Designing a minibinder against a Parcubacteria nucleotidyl transferase domain

A tryptophan, the bulkiest of amino acids, sits on a target helix near a phenylalanine and a histidine, with loops and strands close by. The target is a polymerase nucleotidyl transferase domain-containing protein from the Parcubacteria group, and the binder is a helical protein of 76 residues. Every structure and binding effect here is inferred by computation, and none is an experimental observation.

Target sequence: MAKKTIDKKIKNILLRYREIIENSGIPVERMVLFGSYARGQQRKDSDIDICVVSSKLGKDEMTEMGKLNFLHWKLDNRIEAHPVSSKDYKSIATPFISEIKKYGIEI

Starting binder: MEDPFEIFAEFLEENPELLKIYEKEGGKPKELLKELRKPKGSKDKRLIKKARSIVLFLVKDDPKKLEEFKKLIEEN

Backbone model:
């Protein structure tokens, strides 16, 4: 099945967000759109779900989510960022990571 | 009856420096405090969830405030 393309406007927002994350000192190894926006099933009130893979993430999910949410607040508050360590992303240990690898759209 | 959203609002009011940082970065403190005090079922859950996440990040380097806030959000 061919992957769906994403809205150019959403892609540009996410590329800007990636730049902001990297400027904050978090190297972004991968940024993967998933969820309803990746499947083309989004509604008006849907979150823009992204996975942020980094060697500097994965130690404290709660504070890392807070930092990532803080970084997109001025950009687009629909963004819901999910921190994943580089190690965990290479491991196909969870349904979450399996879904991202199967249906995700890499930015 | 103890309302966890009222407790969150009171925490923010007792820590006005957090509200200043929240506002500086694009948040709206008056809107957040009003939202926290709306009737059950009328609240904007996305706004509250994101504000909670951001406050957790803002207090991360103050062990006393971090512990206090974690306890507050766990009791919701």
């Amino acid at each position: 099945m061919a992957k769906k393309t994403i809205d150019k406007k959403i892609k540009n927002i996410l590329l800007r967000y990636r730049e902001i994350i990297e400027n904050s000192g978090i190297p972004v190894e991968r940024m993967v759109l998933f969820g309803s926006y990746a499947r083309g099933q989004q509604r008006k009130d849907s979150d823009i779900d992204i996975c942020v893979v980094s060697s500097k993430l994965g130690k404290d999910e709660m504070t890392e989510m807070g930092k990532l949410n803080f970084l997109h607040w001025k950009l687009d508050n629909r963004i819901e960022a999910h921190p994943v360590s580089s190690k965990d992303y290479k491991s196909i240990a969870t349904p979450f990571i399996s879904e991202i690898k199967k249906y995700g759209i890499e930015i | 009856m103890e309302d966890p959203f009222e407790i969150f609002a009171e925490f923010l009011e007792e820590n006005p420096e957090l509200l200043k940082i929240y506002e500086k970065e694009g948040g709206k403190p008056k809107e957040l405090l009003k939202e926290l005090r709306k009737p059950k079922g009328s609240k904007d859950k996305r706004l509250i969830k994101k504000a909670r996440s951001i406050v957790l990040f803002l207090v991360k380097d103050d062990p006393k405030k971090l512990e206090e806030f974690k306890k507050l959000i766990e009791e919701n």

The starting binder has no reliably predicted position on the target. Each step mutates the best design so far and is judged against it.

1. What do L56F and F57M, neighbors on the binder's fourth helix, do? Computed binding goes down. An aromatic ring moves one place along the helix, and a flexible methionine takes its old spot. Neither version docks convincingly, so no contact explains the decline, and the starting design stays.

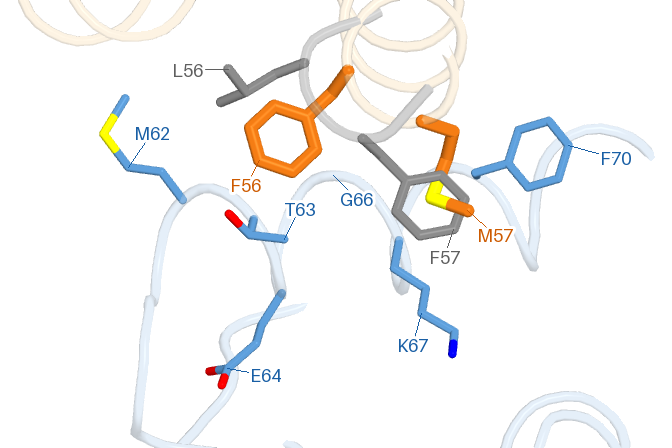
Binder mutations L56F and F57M with target M62, T63, G66, K67 and F70, showing old side chains in gray, new ones in orange and target residues in blue. Throughout, dashed lines are the polar contacts of just the one model drawn; the text goes by what most predictions agree on, which may be fewer bonds.

2. How does the binder fare with K24R in its second helix and K49V and S53G in its fourth? The set is predicted to weaken binding. Arginine keeps the charge at 24, but valine and glycine both suit a helix less well than the residues they replace. That may be the cost, though there is no dependable model of the complex to check it against.

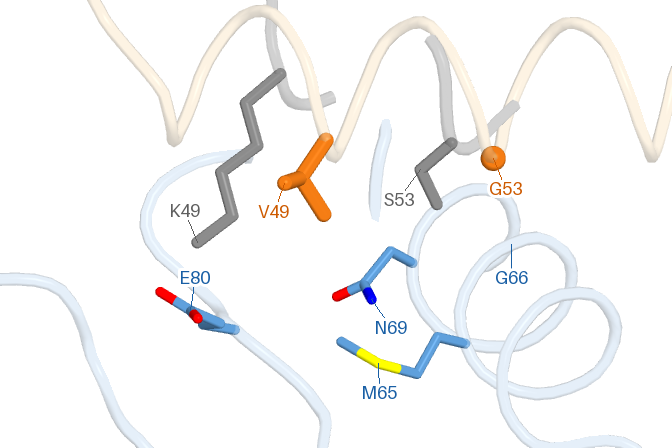
Binder mutations S53G and K49V with target M65, G66, N69 and E80.

3. What about E25N, E35K and L58I, in the binder's second, third and fourth helices? Computed binding stays about the same. One negative charge disappears, another turns positive, and a leucine gives way to its isomer. The binder still finds no definite place on the target, and the mutations are not kept.

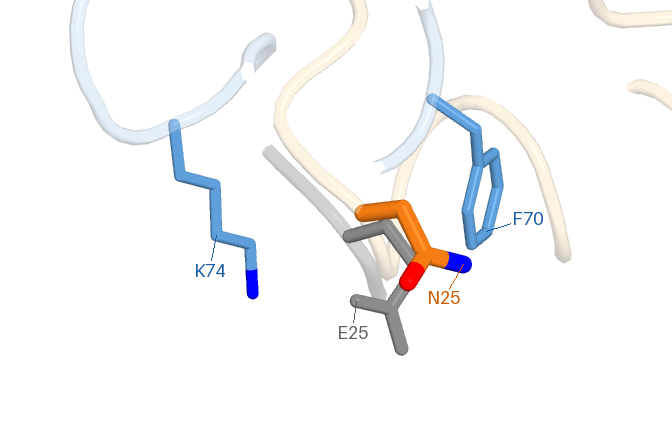
Binder mutation E25N with target F70 and K74.

4. Where do E25K, K49P and I54L take the design? It is predicted to bind worse. Proline lacks the backbone hydrogen that a helix uses for bonding, so it may disturb the binder's fourth helix. With the docking unresolved, however, its effect cannot be separated from the charge reversal at 25 or the change of shape at 54.

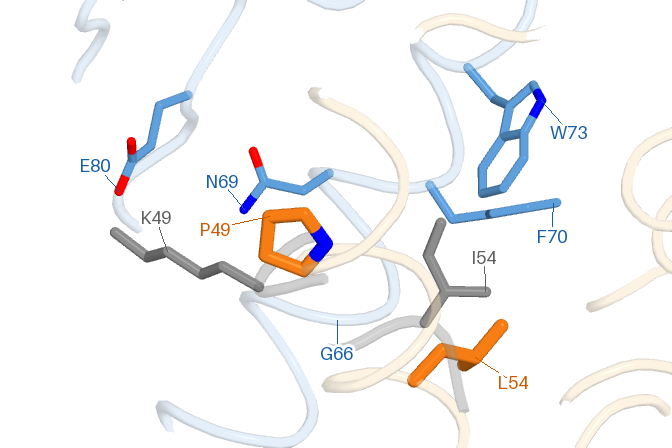
Binder mutations I54L and K49P with target G66, N69, F70, W73 and E80.

5. What follows from G27L, in a binder loop, together with S53T? The modelled interaction is essentially unchanged. Leucine restricts a flexible backbone position, while threonine keeps serine's hydroxyl and adds a methyl group. No trustworthy arrangement of the two proteins emerges, and the starting design remains the best design so far.

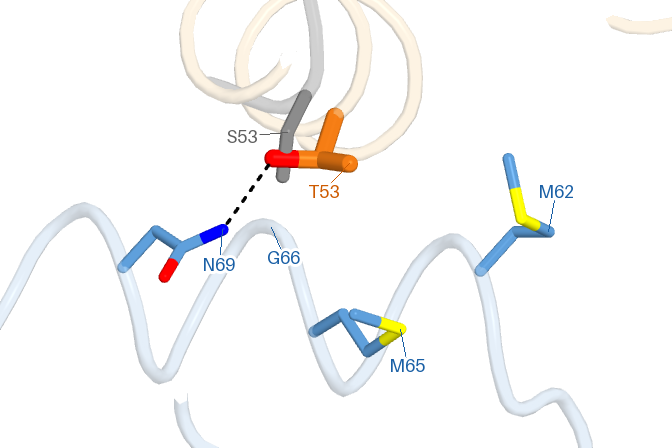
Binder mutation S53T with target M62, M65, G66 and N69.

6. How does the fourth helix take R46E and I54M? Computed binding goes down. Binder position 46 switches from positive to negative, and 54 trades a compact, branched side chain for a long, flexible one. Either could matter, but the placement is too uncertain to say which target residues feel the change.

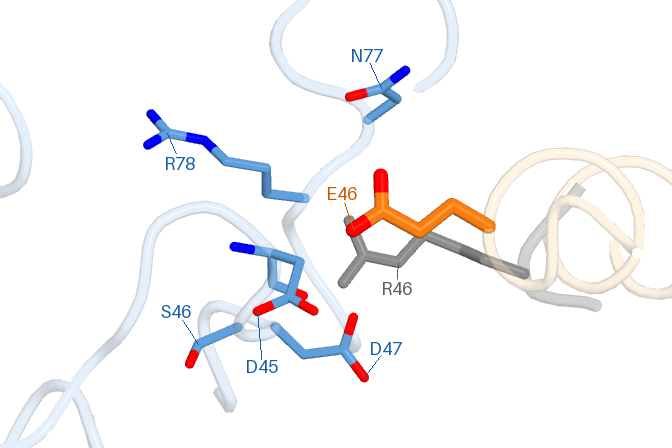
Binder mutation R46E with target D45, D47, N77 and R78.

7. And if the same helix receives R46G and S53Q? The modelled interaction gets weaker. Glycine removes the binder's charged side chain at 46 and loosens the backbone, while glutamine puts a longer polar group at 53. Neither design settles on the target, so the cause stays open.

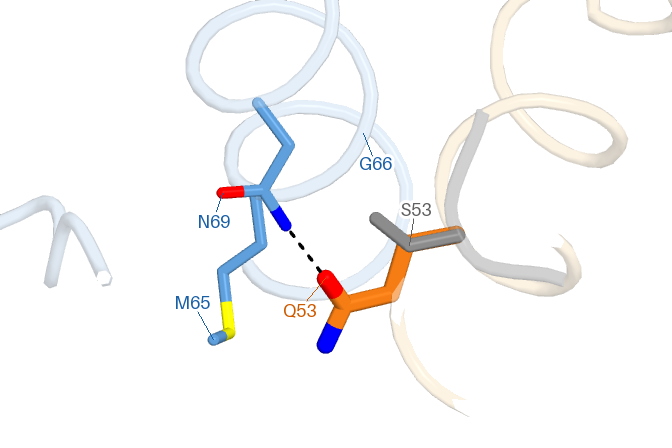
Binder mutation S53Q with target M65, G66 and N69.

8. What is the effect of E25M in the second helix and L58Y in the fourth? The pair is predicted to weaken binding. The binder gains a greasy side chain and an aromatic ring, both of which can help when they have somewhere to pack. No reliable interface appears here, and both are discarded.

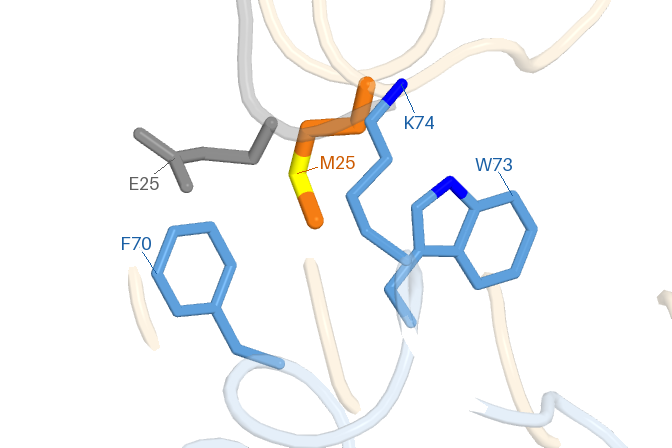
Binder mutation E25M with target F70, W73 and K74.

9. What happens with E25L and R46I? This variant is predicted to bind worse. Two charged residues on separate binder helices become hydrophobic, giving up any chance of salt bridges. There are no dependable contacts to interpret, but added hydrophobic surface is evidently not enough in this combination.

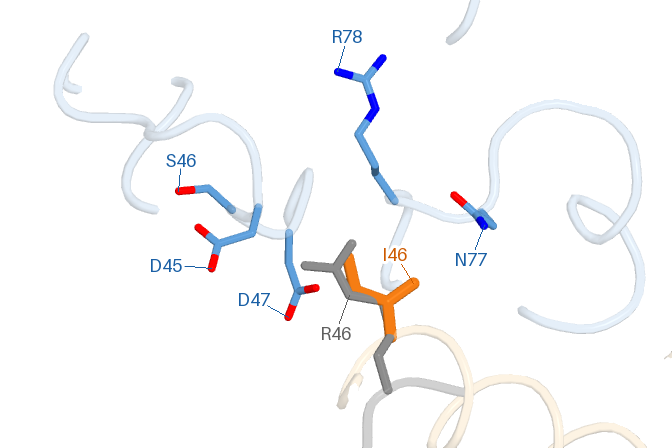
Binder mutation R46I with target D45, D47, N77 and R78.

10. How do K50H, S53A and L56D, all on the fourth helix, play out? Computed binding falls. The binder exchanges a long, charged lysine for a shorter ring, loses a hydroxyl, and acquires an acid in place of a leucine. The docking remains undefined and offers no explanation, so the starting design still stands.

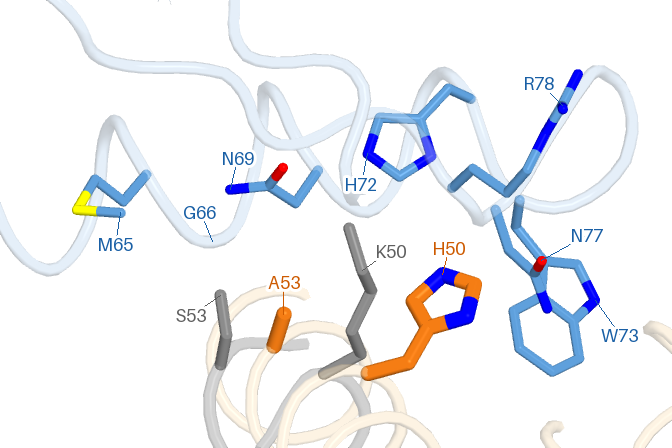
Binder mutations K50H and S53A with target M65, G66, N69, H72 and W73.

11. What comes of I7F in the first helix with L56Y and F57W in the fourth? Computed binding goes up sharply, and the binder now has a well-defined place on the target. Binder Y56 rests against target M62, while W57 lies across target T63, G66, K67 and F70. Glycine has no side chain, so G66 plausibly leaves room for a broad ring to lie against the helix. Binder F7 makes no lasting contact with the target, though it could act through the fold. The gain belongs to the three mutations together, and all are carried forward.

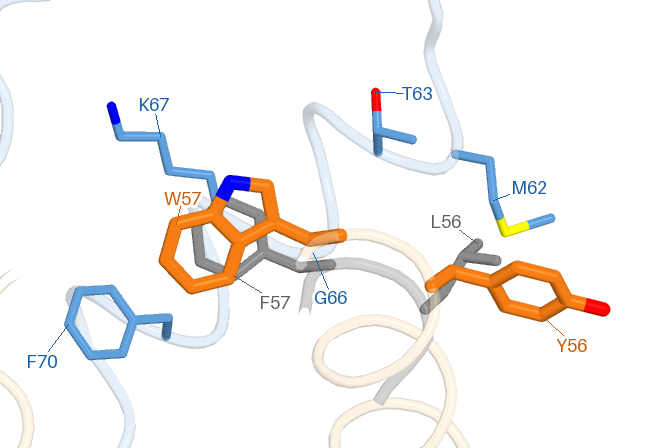
Binder mutations F57W and L56Y with target M62, T63, G66, K67 and F70.

12. What do K30E in the third helix and S53L and L58A in the fourth do to this design? The modelled interaction gets much weaker, and the defined docking is lost. Binder S53 donates or accepts a hydrogen bond with target N69, which leucine cannot do. Binder K30 and L58 have no persistent target contacts, although shrinking L58 might loosen the binder's own packing. The missing bond is one possible cause, and the step 11 design stays.

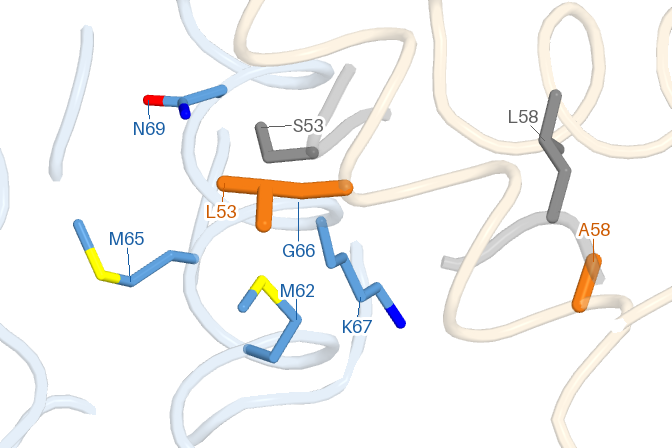
Binder mutations S53L and L58A, with the variant laid onto the earlier design's pose beside target M62, M65, G66, K67 and N69.

13. What is the result of L32Y in the third helix and R46K in the fourth? They are predicted to strengthen binding greatly. Binder L32 only grazes target W73, whereas Y32 packs against it, as suits two aromatic side chains. Binder K46 keeps arginine's salt bridge to target D47 but gives up a hydrogen bond to the backbone of target D45 and the packing against R78. The closer fit to W73 is an attractive explanation, though neither mutation is tested alone. Both enter the best design so far.

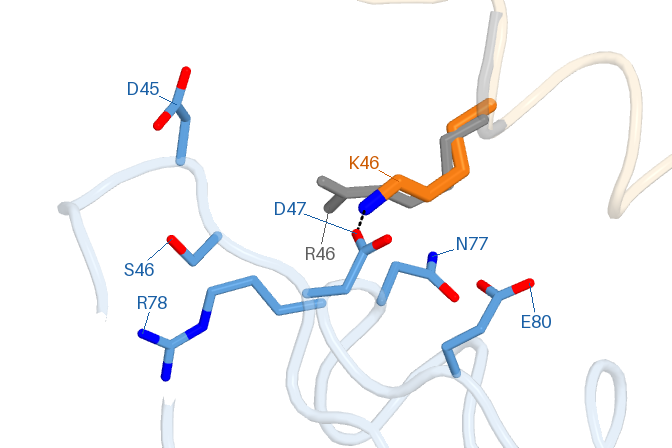
Binder mutation R46K with target D45, D47, N77, R78 and E80.

14. How does the design respond to L47E, A51K and Y56R along the fourth helix? Computed binding drops steeply. Binder L47 and A51 both lie against target W73, and their charged replacements do not, with E47 merely brushing target N77. Binder K50 and I54 lose W73 as well. R56 keeps the contact with target M62 and adds a salt bridge to target D60, while binder K49 and S53 reach target M65 and K50 reaches E80. These new contacts apparently cannot repay the loss of hydrophobic cover on the tryptophan.

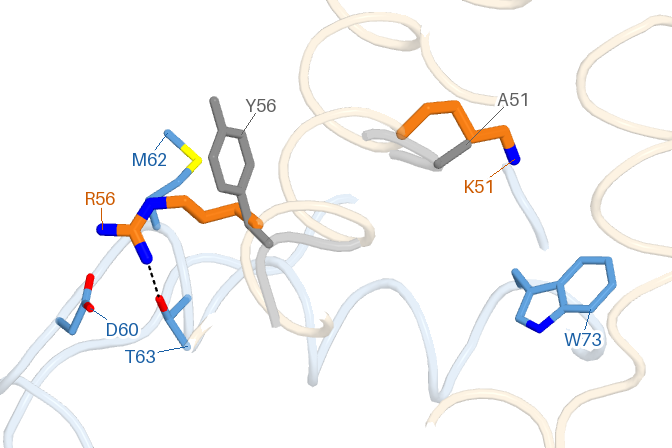
Binder mutations Y56R and A51K with target D60, M62, T63 and W73.

15. What about G26N in a loop, with K50L and I54L in the fourth helix? The variant is predicted to bind far worse and no longer docks reliably. Binder K50 packs against target N69, H72 and W73, and hydrogen-bonds to H72 and the backbone of N77 and I79. Leucine offers neither that reach nor a polar tip. Binder I54 fits against target N69, F70 and W73, where an isomer may fit differently, and G26 only skims F70. Losing the lysine's bonds is a likely contributor, but is not isolated.

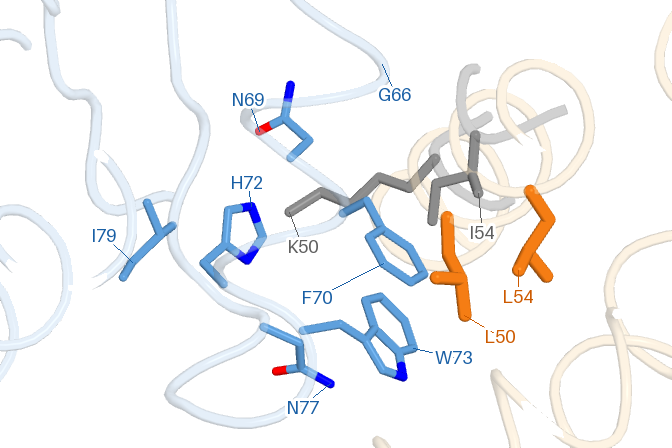
Binder mutations K50L and I54L with target N69, F70, H72, W73, N77 and I79.

16. Where do E35K in the third helix and L47E and A51V in the fourth lead? The modelled interaction gets far weaker. All three original binder residues pack against target W73, and none of the replacements does. Binder Y32, K50 and I54 also come away from it. Instead, binder K28 meets W73, S53 meets target M65, and I54 meets G66, suggesting that the binder has shifted. L47E is shared with step 14, which casts suspicion on a charge here, but position 51 grows in both cases too.

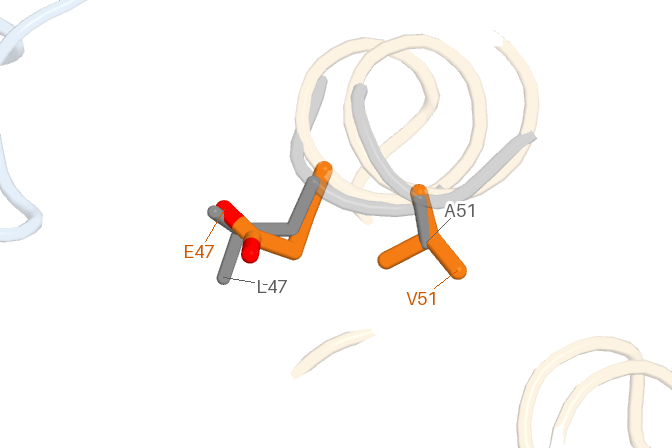
Binder mutations L47E and A51V, with the old binder laid onto the new pose and no target residue near enough to be drawn.

17. How do E25D, K46H and I54F fare? Computed binding goes down a long way, and the placement becomes uncertain. Binder E25 lies against target F70, which a shorter aspartate may not reach. Histidine at 46 is mostly uncharged and is a poor substitute for lysine in the salt bridge to target D47. Phenylalanine may crowd the space that binder I54 fills beside target N69, F70 and W73. Any of these could contribute, and none is kept.

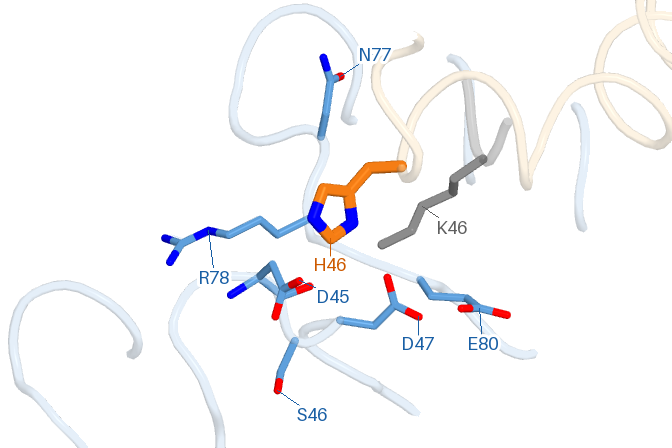
Binder mutation K46H with target D45, D47, N77, R78 and E80.

18. What happens when E35F and L47F put rings on the third and fourth helices? The pair is predicted to weaken binding. Binder F35 packs against target W73, as the glutamate does, so it gains no new partner. F47 keeps leucine's contact with target N77 but loses W73. This suggests that shape matters at 47 as well as hydrophobicity, though the two mutations are not separated.

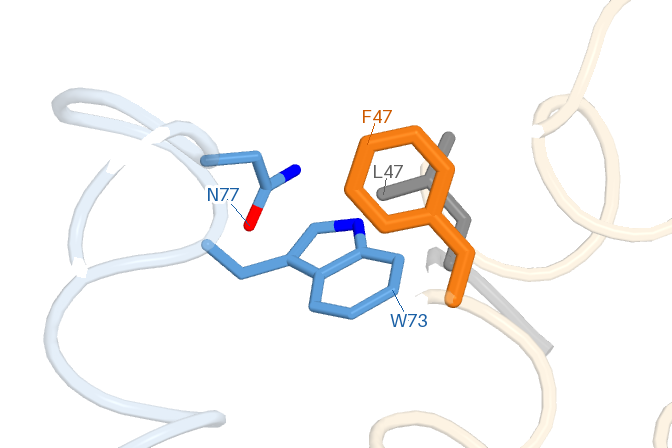
Binder mutation L47F with target W73 and N77.

19. What do Y32W and E35R, both on the third helix, bring? The design is predicted to bind much worse. Binder W32 still packs against target W73, but R35 makes only glancing contact where E35 sits close. Both positive residues tried at 35 in a docked design lose their packing on W73, so charge may play a part. The larger ring at 32 could also be responsible, and the contacts alone do not account for so large a fall.

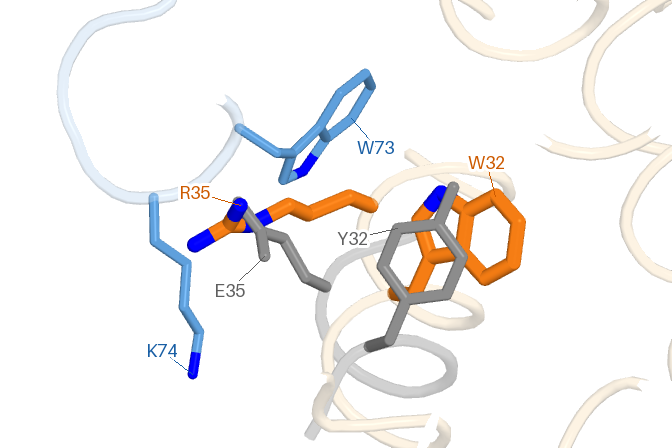
Binder mutations Y32W and E35R with target W73 and K74.

The best design overall is that of step 13, carrying I7F, L32Y, R46K, L56Y and F57W. It is predicted to bind far better than the start, and its interface is modelled with confidence.

Final binder: MEDPFEFFAEFLEENPELLKIYEKEGGKPKEYLKELRKPKGSKDKKLIKKARSIVYWLVKDDPKKLEEFKKLIEEN

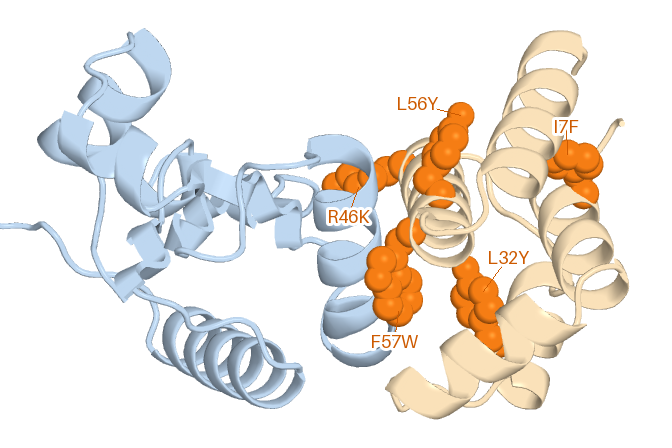
The whole final complex, with the target in pale blue, the binder in pale orange and side chains that differ from the start as orange spheres.

So what does this target want? The predictions favor surrounding target W73 with binder Y32, E35, L47, A51, K50 and I54: an aromatic ring at 32, the glutamate retained at 35, compact aliphatic side chains at 47 and 54, and a small one at 51. Further along the target helix, they favor Y56 against M62 and a broad W57 over G66, K67 and F70. Binder Y22 and E25 also cover target F70, and binder K60 rests on target T63.

Among polar contacts, the models favor a long lysine at binder position 50 that reaches target H72 and the backbone of N77 and I79, a small hydroxyl at 53 for target N69, and a positive charge at 46 for target D47. They disfavor designs that put charge or extra bulk at 47 and 51, a positive residue at 35, or a different shape at 54, and those that remove the polar groups at 50 and 53. Because the mutations come in groups, these preferences are inferences, and the most consistent is that computed binding suffers whenever the binder gives up packing around W73.